# Fitting a helical minibinder to a BD-FAE-like domain-containing protein

How do two helices hold on to a surface made mostly of loops and crowded with charged and polar side chains? That is the problem at this site on a BD-FAE-like domain-containing protein, where any group that gives up its water needs a suitable partner in return. The structures and outcomes here are computed, so treat every effect on binding as an informed guess that has not been measured.

Target sequence: METQMIGRRPLLAAAGAALVAPAALAGTTPERIPLWPGTPPGGGGPQGPERVNTKGSVRDIPAPYLTLYRPQSPNGAAVLVAGGGGYRHIEMGTEADPAALWLNARGITAFTLAYRMPGEGWAAGAQAPFQDAQRAIRLIRARAKNDGLDAQRLGVLGFSAGGHLMGLAADWSDFRSYAPVDGADFLSARPDNAALAYPIITLEAPYQHTSTAKILVGQDADTQARAEWSVQTHLRPGAPPFFLVQAKDDPISNPANTIIMAQACRRAGVQVDFHQLPSGGHGFAMGRPGTPTMDWPGWYENWLRAQGMLVS

Starting binder, 70 residues: MSRFDSDEDRRARRRRMRELARIFARAFAEVAEAMARVPGNPAGRRELEEEYEEMEAEYREHLQDILEER

Structure prediction before any mutation:
């Protein structure tokens, strides 16, 4: 009696924790991977359970995690994806998940990031999501052999506030935001390339009127704090190449954000592929049919190819 | 001149305000459609109503943010 129950129950119990995917993802069940082996650095945070609204926006995350989306024909490259949401929630359903599927269609393994929200009681405050981004990159590299990945072909893709987060992960990668918690934390946190779509870049005047700026540094922050949590201020020679896209009529992130980033890349000798759409607003994800925003995924694909992320 | 609004700056700001209105009008319509598809579920309907109210507040905040960027 003992043998039959043991052999079947452990497998079923492990499968019971599997992530539930939408019908459009029915070919594979995405895998959820905890970022931290225990309590995230600093502790605190919401008690849970995480809240997910009808569009797949996520908040109140008690333990940050990755969701692994495996392509049918993997090419060994990987991309970490961060949805936006102003650091108030994460647009998993409208931004991160569609991007993961788009990447999968091209043989790229995708990891979506469920990062901590600074305003949800984490003792690490503004550093919490940045700690999660650095940990995510290291953890993906630690798993690379087992996941069939090339640890030297790991990019990031960020939308809106997630673009701010991925931008910092890319050009502030040498900052020690937390003490090592296991062997993964001795691997590089520097991604090999970074793509930012309608990102928040600067928290500096006159562009400080964003949810990102208010949550990370507060409405009364001095110029030093605003510069420290801006993306462009950390660009130095040796940062990875960047891809940037934004619409001229973006009402959420002033179009100056990507102009500022592109200029900072040029001053530092960092390669940048910058695309400014004539219109499209904000939140177009992987493109909105019938608008100029449909062109940007093709530009990103060409850039990914130039970065060695595709088998063409 | 960087501190003074040009005609081009004012036109750009108006374009951004129009696009903001378009984004939120789409979002409001999608929530309204979702509410129409939730028959006899008061908790689900109340959750969508709360989402709608949050979006109204976000719209007003973003509009103010644009006006303050001078």
């Amino acid at each position: 009696m003992e043998t039959q129950m043991i052999g079947r129950r452990p497998l079923l119990a492990a499968a019971g924790a599997a992530l539930v995917a939408p019908a459009a993802l029915a070919g594979t069940t995405p895998e959820r991977i905890p970022l931290w082996p225990g309590t995230p650095p600093g502790g605190g945070g919401p008690q849970g359970p995480e809240r997910v609204n009808t569009k797949g926006s996520v908040r109140d995350i008690p333990a940050p995690y990755l969701t692994l989306y495996r392509p049918q024909s993997p090419n060994g490259a990987a991309v970490l994806v961060a949805g936006g949401g102003g650091y108030r929630h994460i647009e998993m359903g409208t931004e991160a998940d569609p991007a993961a599927l788009w990447l999968n269609a091209r043989g790229i393994t995708a990891f979506t990031l469920a990062y901590r929200m600074p305003g949800e009681g984490w003792a690490a405050g503004a550093q919490a999501p940045f700690q999660d981004a650095q940990r995510a990159i290291r953890l993906i590299r630690a798993r690379a052999k087992n996941d069939g990945l090339d640890a030297q072909r790991l990019g990031v893709l960020g939308f809106s506030a997630g673009g701010h987060l991925m931008g910092l992960a890319a050009d502030w990668s040498d900052f020690r935001s937390y003490a090592p918690v296991d062997g993964a934390d001795f691997l590089s946190a520097r991604p090999d390339n970074a793509a930012l779509a309608y990102p928040i870049i600067t928290l500096e005047a006159p562009y400080q009127h964003t949810s990102t700026a208010k949550i990370l540094v507060g409405q009364d922050a001095d110029t030093q704090a605003r510069a420290e949590w801006s993306v462009q201020t950390h660009l130095r020679p040796g940062a990875p190449p960047f891809f940037l896209v934004q619409a001229k009529d973006d009402p959420i992130s002033n179009p100056a954000n990507t102009i500022i980033m592109a200029q900072a890349c040029r001053r530092a000798g960092v390669q940048v592929d910058f695309h400014q759409l004539p219109s499209g607003g904000h939140g177009f994800a992987m493109g909105r049919p019938g608008t100029p925003t449909m062109d940007w995924p093709g530009w990103y694909e060409n850039w990914l190819r130039a970065q060695g992320m595709l088998v063409s | 001149m960087s501190r003074f609004d040009s005609d081009e700056d004012r036109r750009a700001r108006r374009r951004r305000m129009r696009e903001l209105a378009r984004i939120f009008a789409r979002a409001f319509a999608e929530v309204a459609e979702a509410m129409a598809r939730v028959p006899g579920n008061p908790a689900g309907r109340r959750e969508l109503e709360e989402e709608y109210e949050e979006m109204e507040a976000e719209y007003r905040e973003h509009l103010q943010d644009i006006l303050e960027e001078r």

Each variant is built on and compared with the template, meaning the best design so far. Replacements are always in the binder.

## Helix 1 and the loops around the target's P251

The first variant is L20W/E51W. L20 in helix 1 rests on the target's P251, while E51 in helix 2 only grazes the target's N53 and T54. It ranks far worse, with no reliable pose. An indole may be too large for either spot, but the two effects cannot be separated.

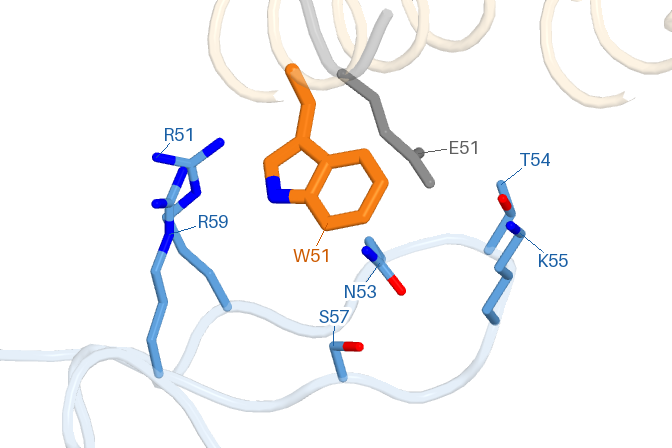
E51W, overlaid on the template's pose, near target N53, T54 and K55, with the old side chain gray, the new one orange and target residues blue. Only one of the repeated predictions is pictured each time, with dashes for its possible hydrogen bonds; the description keeps to bonds found in a majority of the models.

E19H replaces a helix 1 glutamate that lies against the target's D249, P251 and G281, its charge close to that of D249. The variant ranks worse, and its placement is uncertain. Removing a like charge might be expected to help, so the contacts do not explain this.

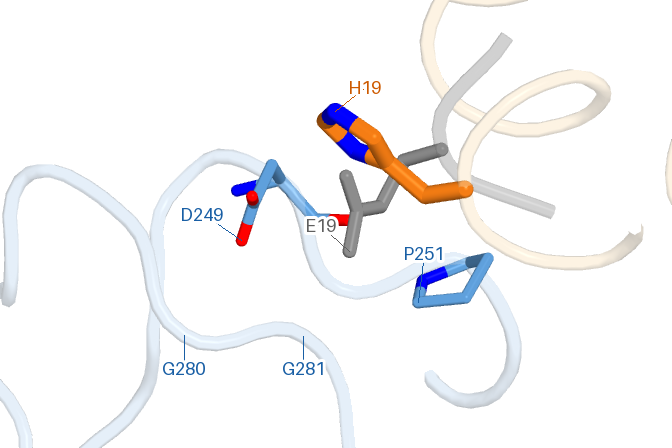
E19H with target D249, P251, G280 and G281.

One turn along, I23M changes a residue touching the target's P251 and H282. This ranks better and becomes the template. Methionine keeps both partners while the binder shifts, perhaps because a flexible, unbranched chain settles against the two rings more easily than isoleucine.

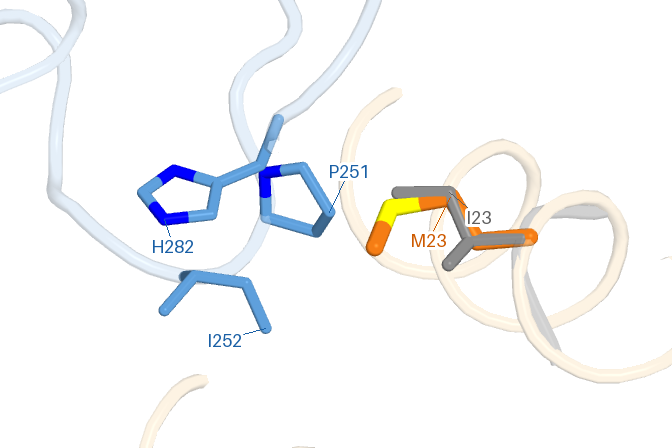
I23M beside target P251, I252 and H282.

In F24Y/H62N, the helix 1 phenylalanine has no consistent target contact, and the helix 2 histidine leans on the target's I252. The pair ranks better and is carried forward. Y24 still has no steady partner, N62 stays on I252, and the pose moves, with the binder's E51 now against the target's N53. A smaller residue at 62 may let helix 2 seat differently, though Y24 could also contribute.

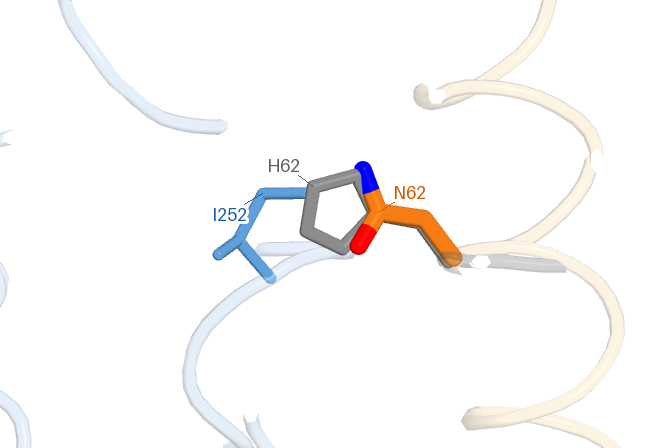
H62N next to target I252.

## The target's T54, K55 and R59

E30W/L48K replaces E30 in helix 1, which forms a salt bridge with the target's K55, and L48 in helix 2, which touches the target's T54. The result ranks far worse and has no dependable pose. Losing an ion pair while adding a positive charge near a lysine-bearing loop is a plausible cause.

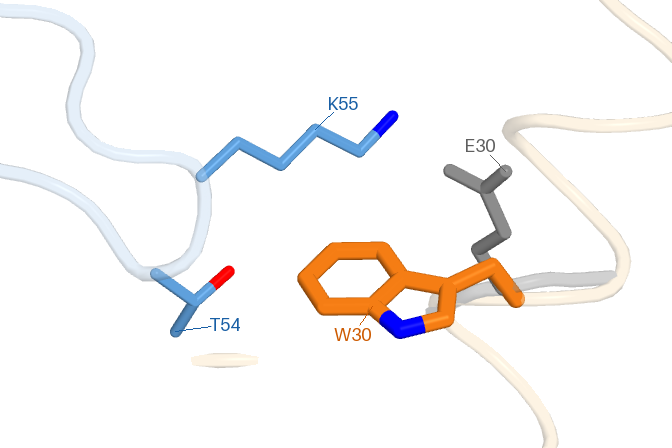
E30W, overlaid on the template's pose, with target T54 and K55.

E30D/E54R alters two salt bridges, from E30 to the target's K55 and from E54 in helix 2 to the target's R59. It ranks far worse, and the binder cannot be placed with confidence. Aspartate keeps the charge but may lack the reach, while arginine would face another arginine. Either could account for the drop.

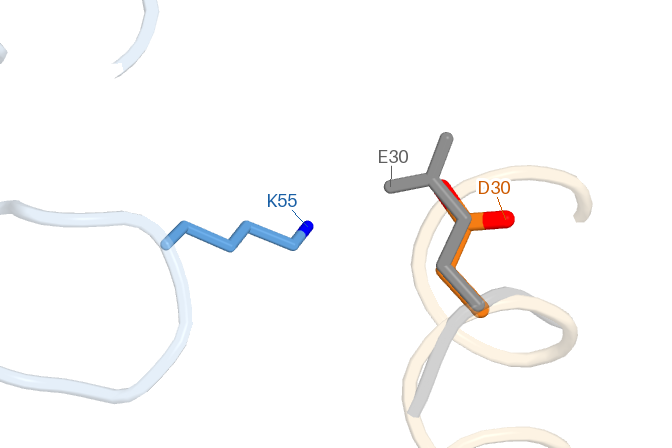
E30D, overlaid on the template's pose, with target K55.

## Helix 2 and its neighbours across the site

Near the end of helix 2 comes I66L/E68A. I66 sits on the target's P251, and E68 both touches and hydrogen-bonds to the target's H209. This variant ranks better, so it takes over as the template.

L66 remains on P251, and A68 still contacts H209, with a backbone hydrogen bond, suggesting that the glutamate side chain is dispensable. Elsewhere, the binder's E47 gains contact with the target's T54, and its R16 loses a hydrogen bond to the P251 backbone. Leucine and alanine both favor helices, which may steady this end, but neither is tested alone.

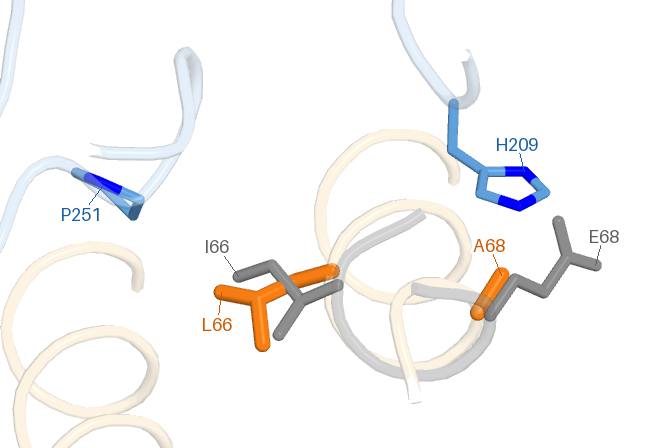
I66L/E68A with target P251 and H209.

A27L/N62K enlarges A27 in helix 1, which just brushes the target's K55, and N62, which rests on the target's I252. The ranking is far worse, with no trustworthy pose. Leucine could crowd the K55 loop, or lysine could put a long, charged chain where there is little room for it.

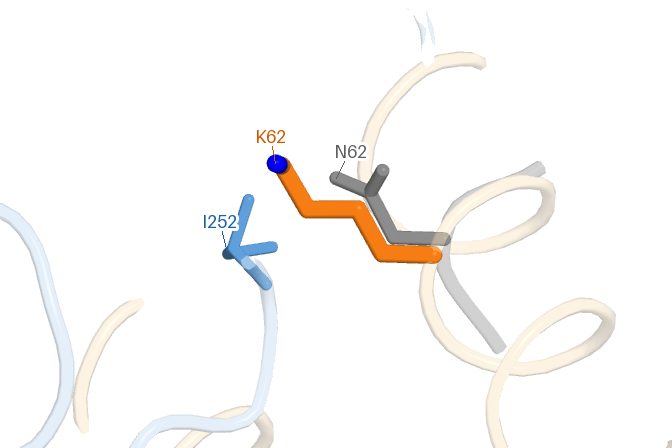
N62K beside target I252.

Both residues changed in E47D/E51L meet the target's T54 from helix 2, E47 through packing and E51, in this template, through a hydrogen bond. The variant ranks far worse and yields no convincing complex. Leucine's side chain cannot accept a hydrogen bond and aspartate is shorter than glutamate, so both contacts may suffer.

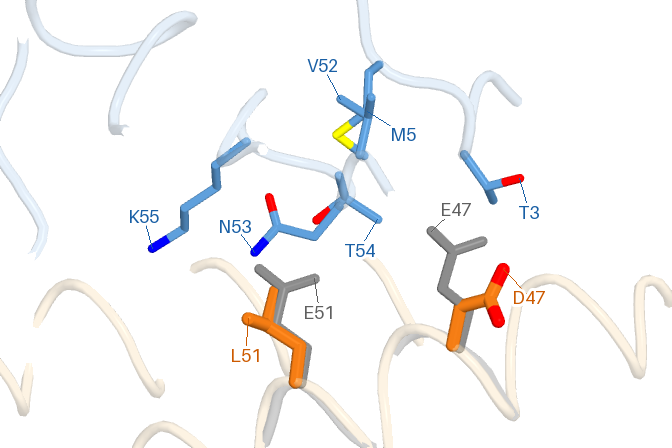
E47D/E51L, overlaid on the template's pose, with target V52, N53, T54 and K55.

E30T/E61W changes the partner of the target's K55 along with E61 in helix 2, which forms salt bridges to the target's R88 and K214. It ranks far worse. T30 finds no steady contact, and W61 lies against R88 without a charge to pair with it. The binder shifts, pulling its E47 and L48 off the target's T54 and ending the packing of its E69 on H209. Tryptophan packing apparently cannot make up for the lost ion pairs.

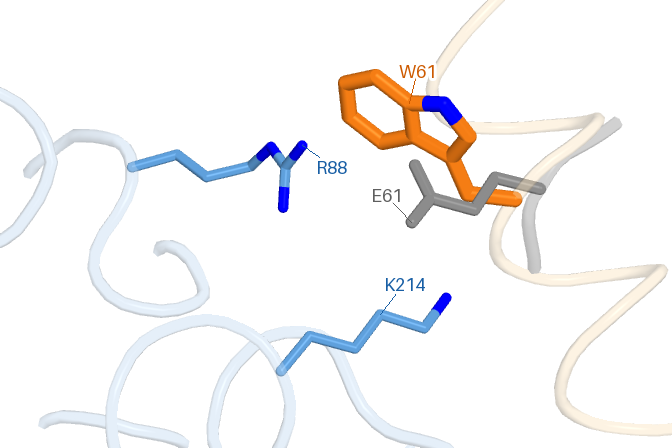
E61W with target R88 and K214.

## The binder's ends and the target's N254

E69L is a single replacement at the tip of helix 2, where the glutamate lies on the target's H209 and hydrogen-bonds to its N254. On its own, it ranks far worse. Leucine only skims the target's P206, H209 and N254. The binder's R16 also loses its contact with N254 and its hydrogen bond to the target's D250 backbone, suggesting that E69 supports a polar network spanning both helices.

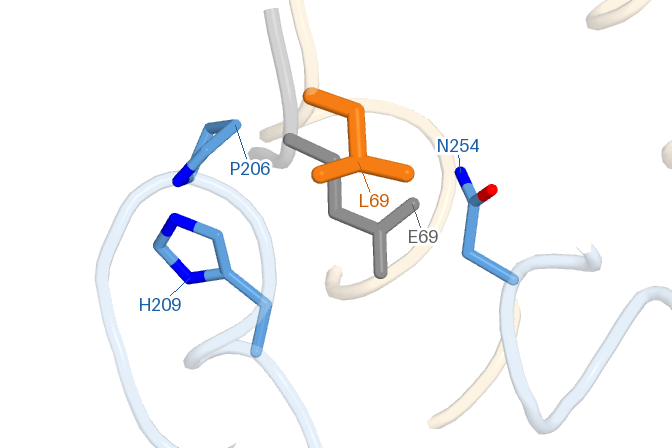
E69L with target P206, H209 and N254, the template overlaid on the new pose.

R16K/E69A changes that same glutamate together with R16 in helix 1, which spans the target's D249, D250, P251, N254 and P255 and hydrogen-bonds to the D250 backbone. This too ranks far worse.

K16 keeps only D249, P251 and P255, and A69 hardly reaches H209. The binder's E19, E47 and L66 lose their packing on D249, T54 and P251, respectively. Lysine probably cannot mimic arginine's broad, hydrogen-bonding guanidinium group, although losing E69 might be enough to explain the result.

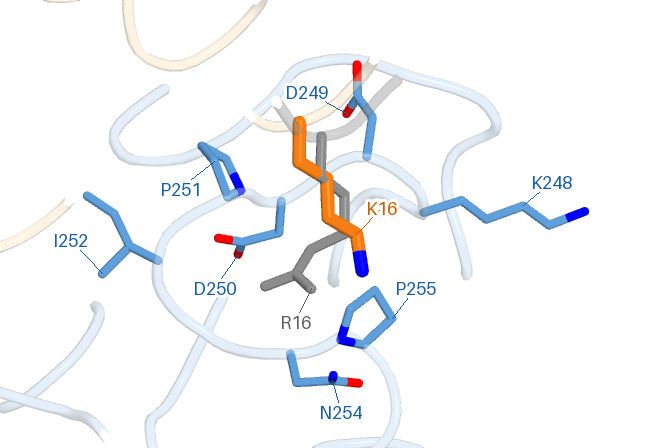
R16K beside target D249, D250, P251, N254 and P255.

M1G/N62P pairs the binder's first residue, which has no regular target contact, with the asparagine on the target's I252. It ranks far worse, leaving the pose unresolved. Proline is the likelier cause, since it lacks the backbone NH needed within a helix and could kink helix 2.

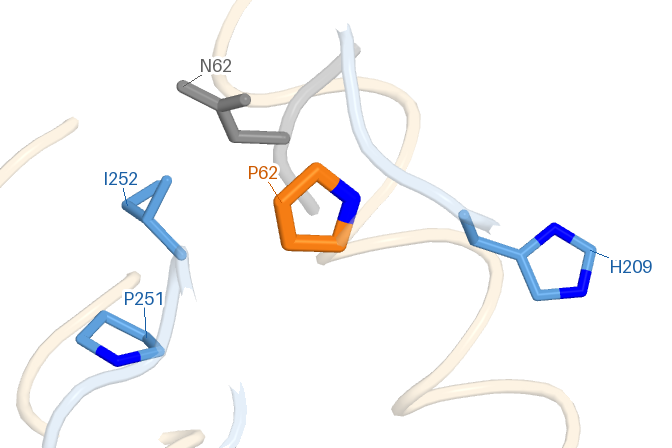
N62P with target H209, P251 and I252.

## The connecting loop and the start of helix 2

V38A trims a valine in the loop between the helices, where it has no lasting contact with the target. The ranking is about the same, and the template keeps its valine. Alanine has no steady partner either, consistent with a position outside the interface.

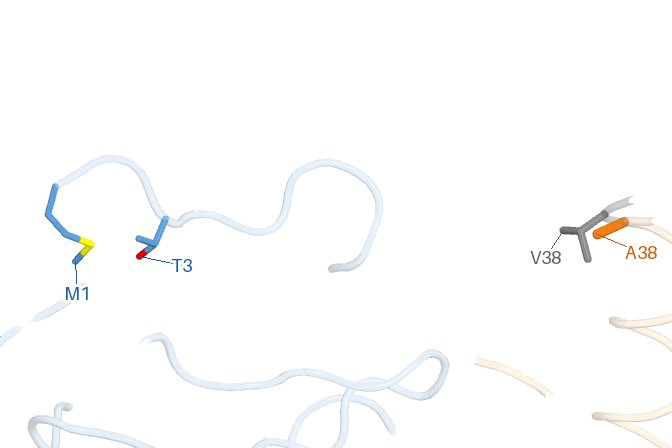
V38A with target M1 and T3.

L48Y/E50S changes L48, which touches the target's T54, and E50, which has no stable target contact. This variant ranks about level with the template and is not adopted. Y48 still lies on T54 and S50 gains no partner, so this edge seems to have room for an aromatic ring.

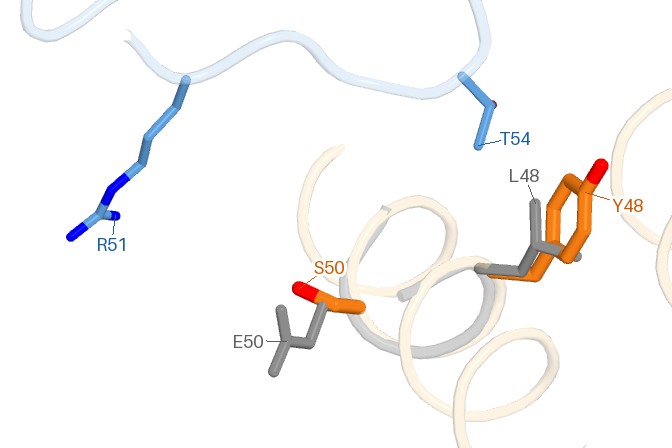
L48Y/E50S with target R51 and T54.

## What this target wants from a binder

The best design overall carries I23M/F24Y/H62N/I66L/E68A. It ranks far better than the start and has a confidently predicted interface.

Final binder: MSRFDSDEDRRARRRRMRELARMYARAFAEVAEAMARVPGNPAGRRELEEEYEEMEAEYRENLQDLLAER

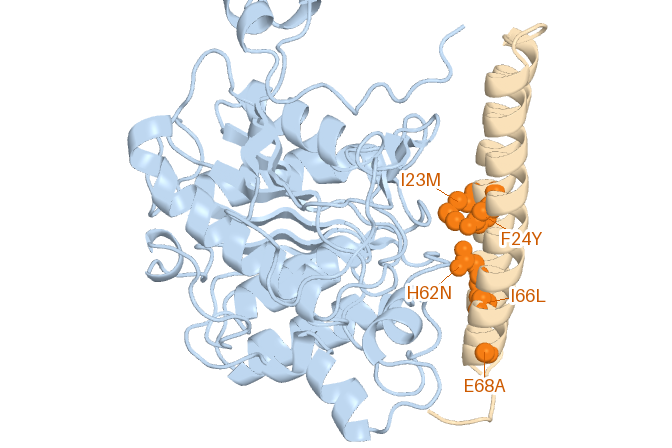
The final complex, with the target pale blue, the binder pale orange and the side chains that differ from the start as orange spheres.

The predictions favor a small nonpolar centre, with the binder's L20 and L66 on the target's P251 and M23 on its H282. They also favor compact N62 against the target's I252, introduced together with Y24, and alanine at 68 beside H209.

Around that centre, they favor binder acids facing the target's bases: E30 with K55, E54 with R59, E61 with R88 and K214, and D65 with K214. The modelled hydrogen bonds call for R16 at the target's D250 backbone, E51 at T54 and E69 at N254. Of these charged and polar contacts, only E69 is tested alone, so the others rest on weaker evidence.

The predictions argue against a nonpolar residue at 69, and against histidine at 19 despite the acid neighbouring E19. With less certainty, because the replacements come in pairs, they disfavor shortening or reversing the acids that form salt bridges, adding bulk at 20, 27 or 51, and placing lysine or proline at 62. Positions 38, 48 and 50 appear to leave the most freedom.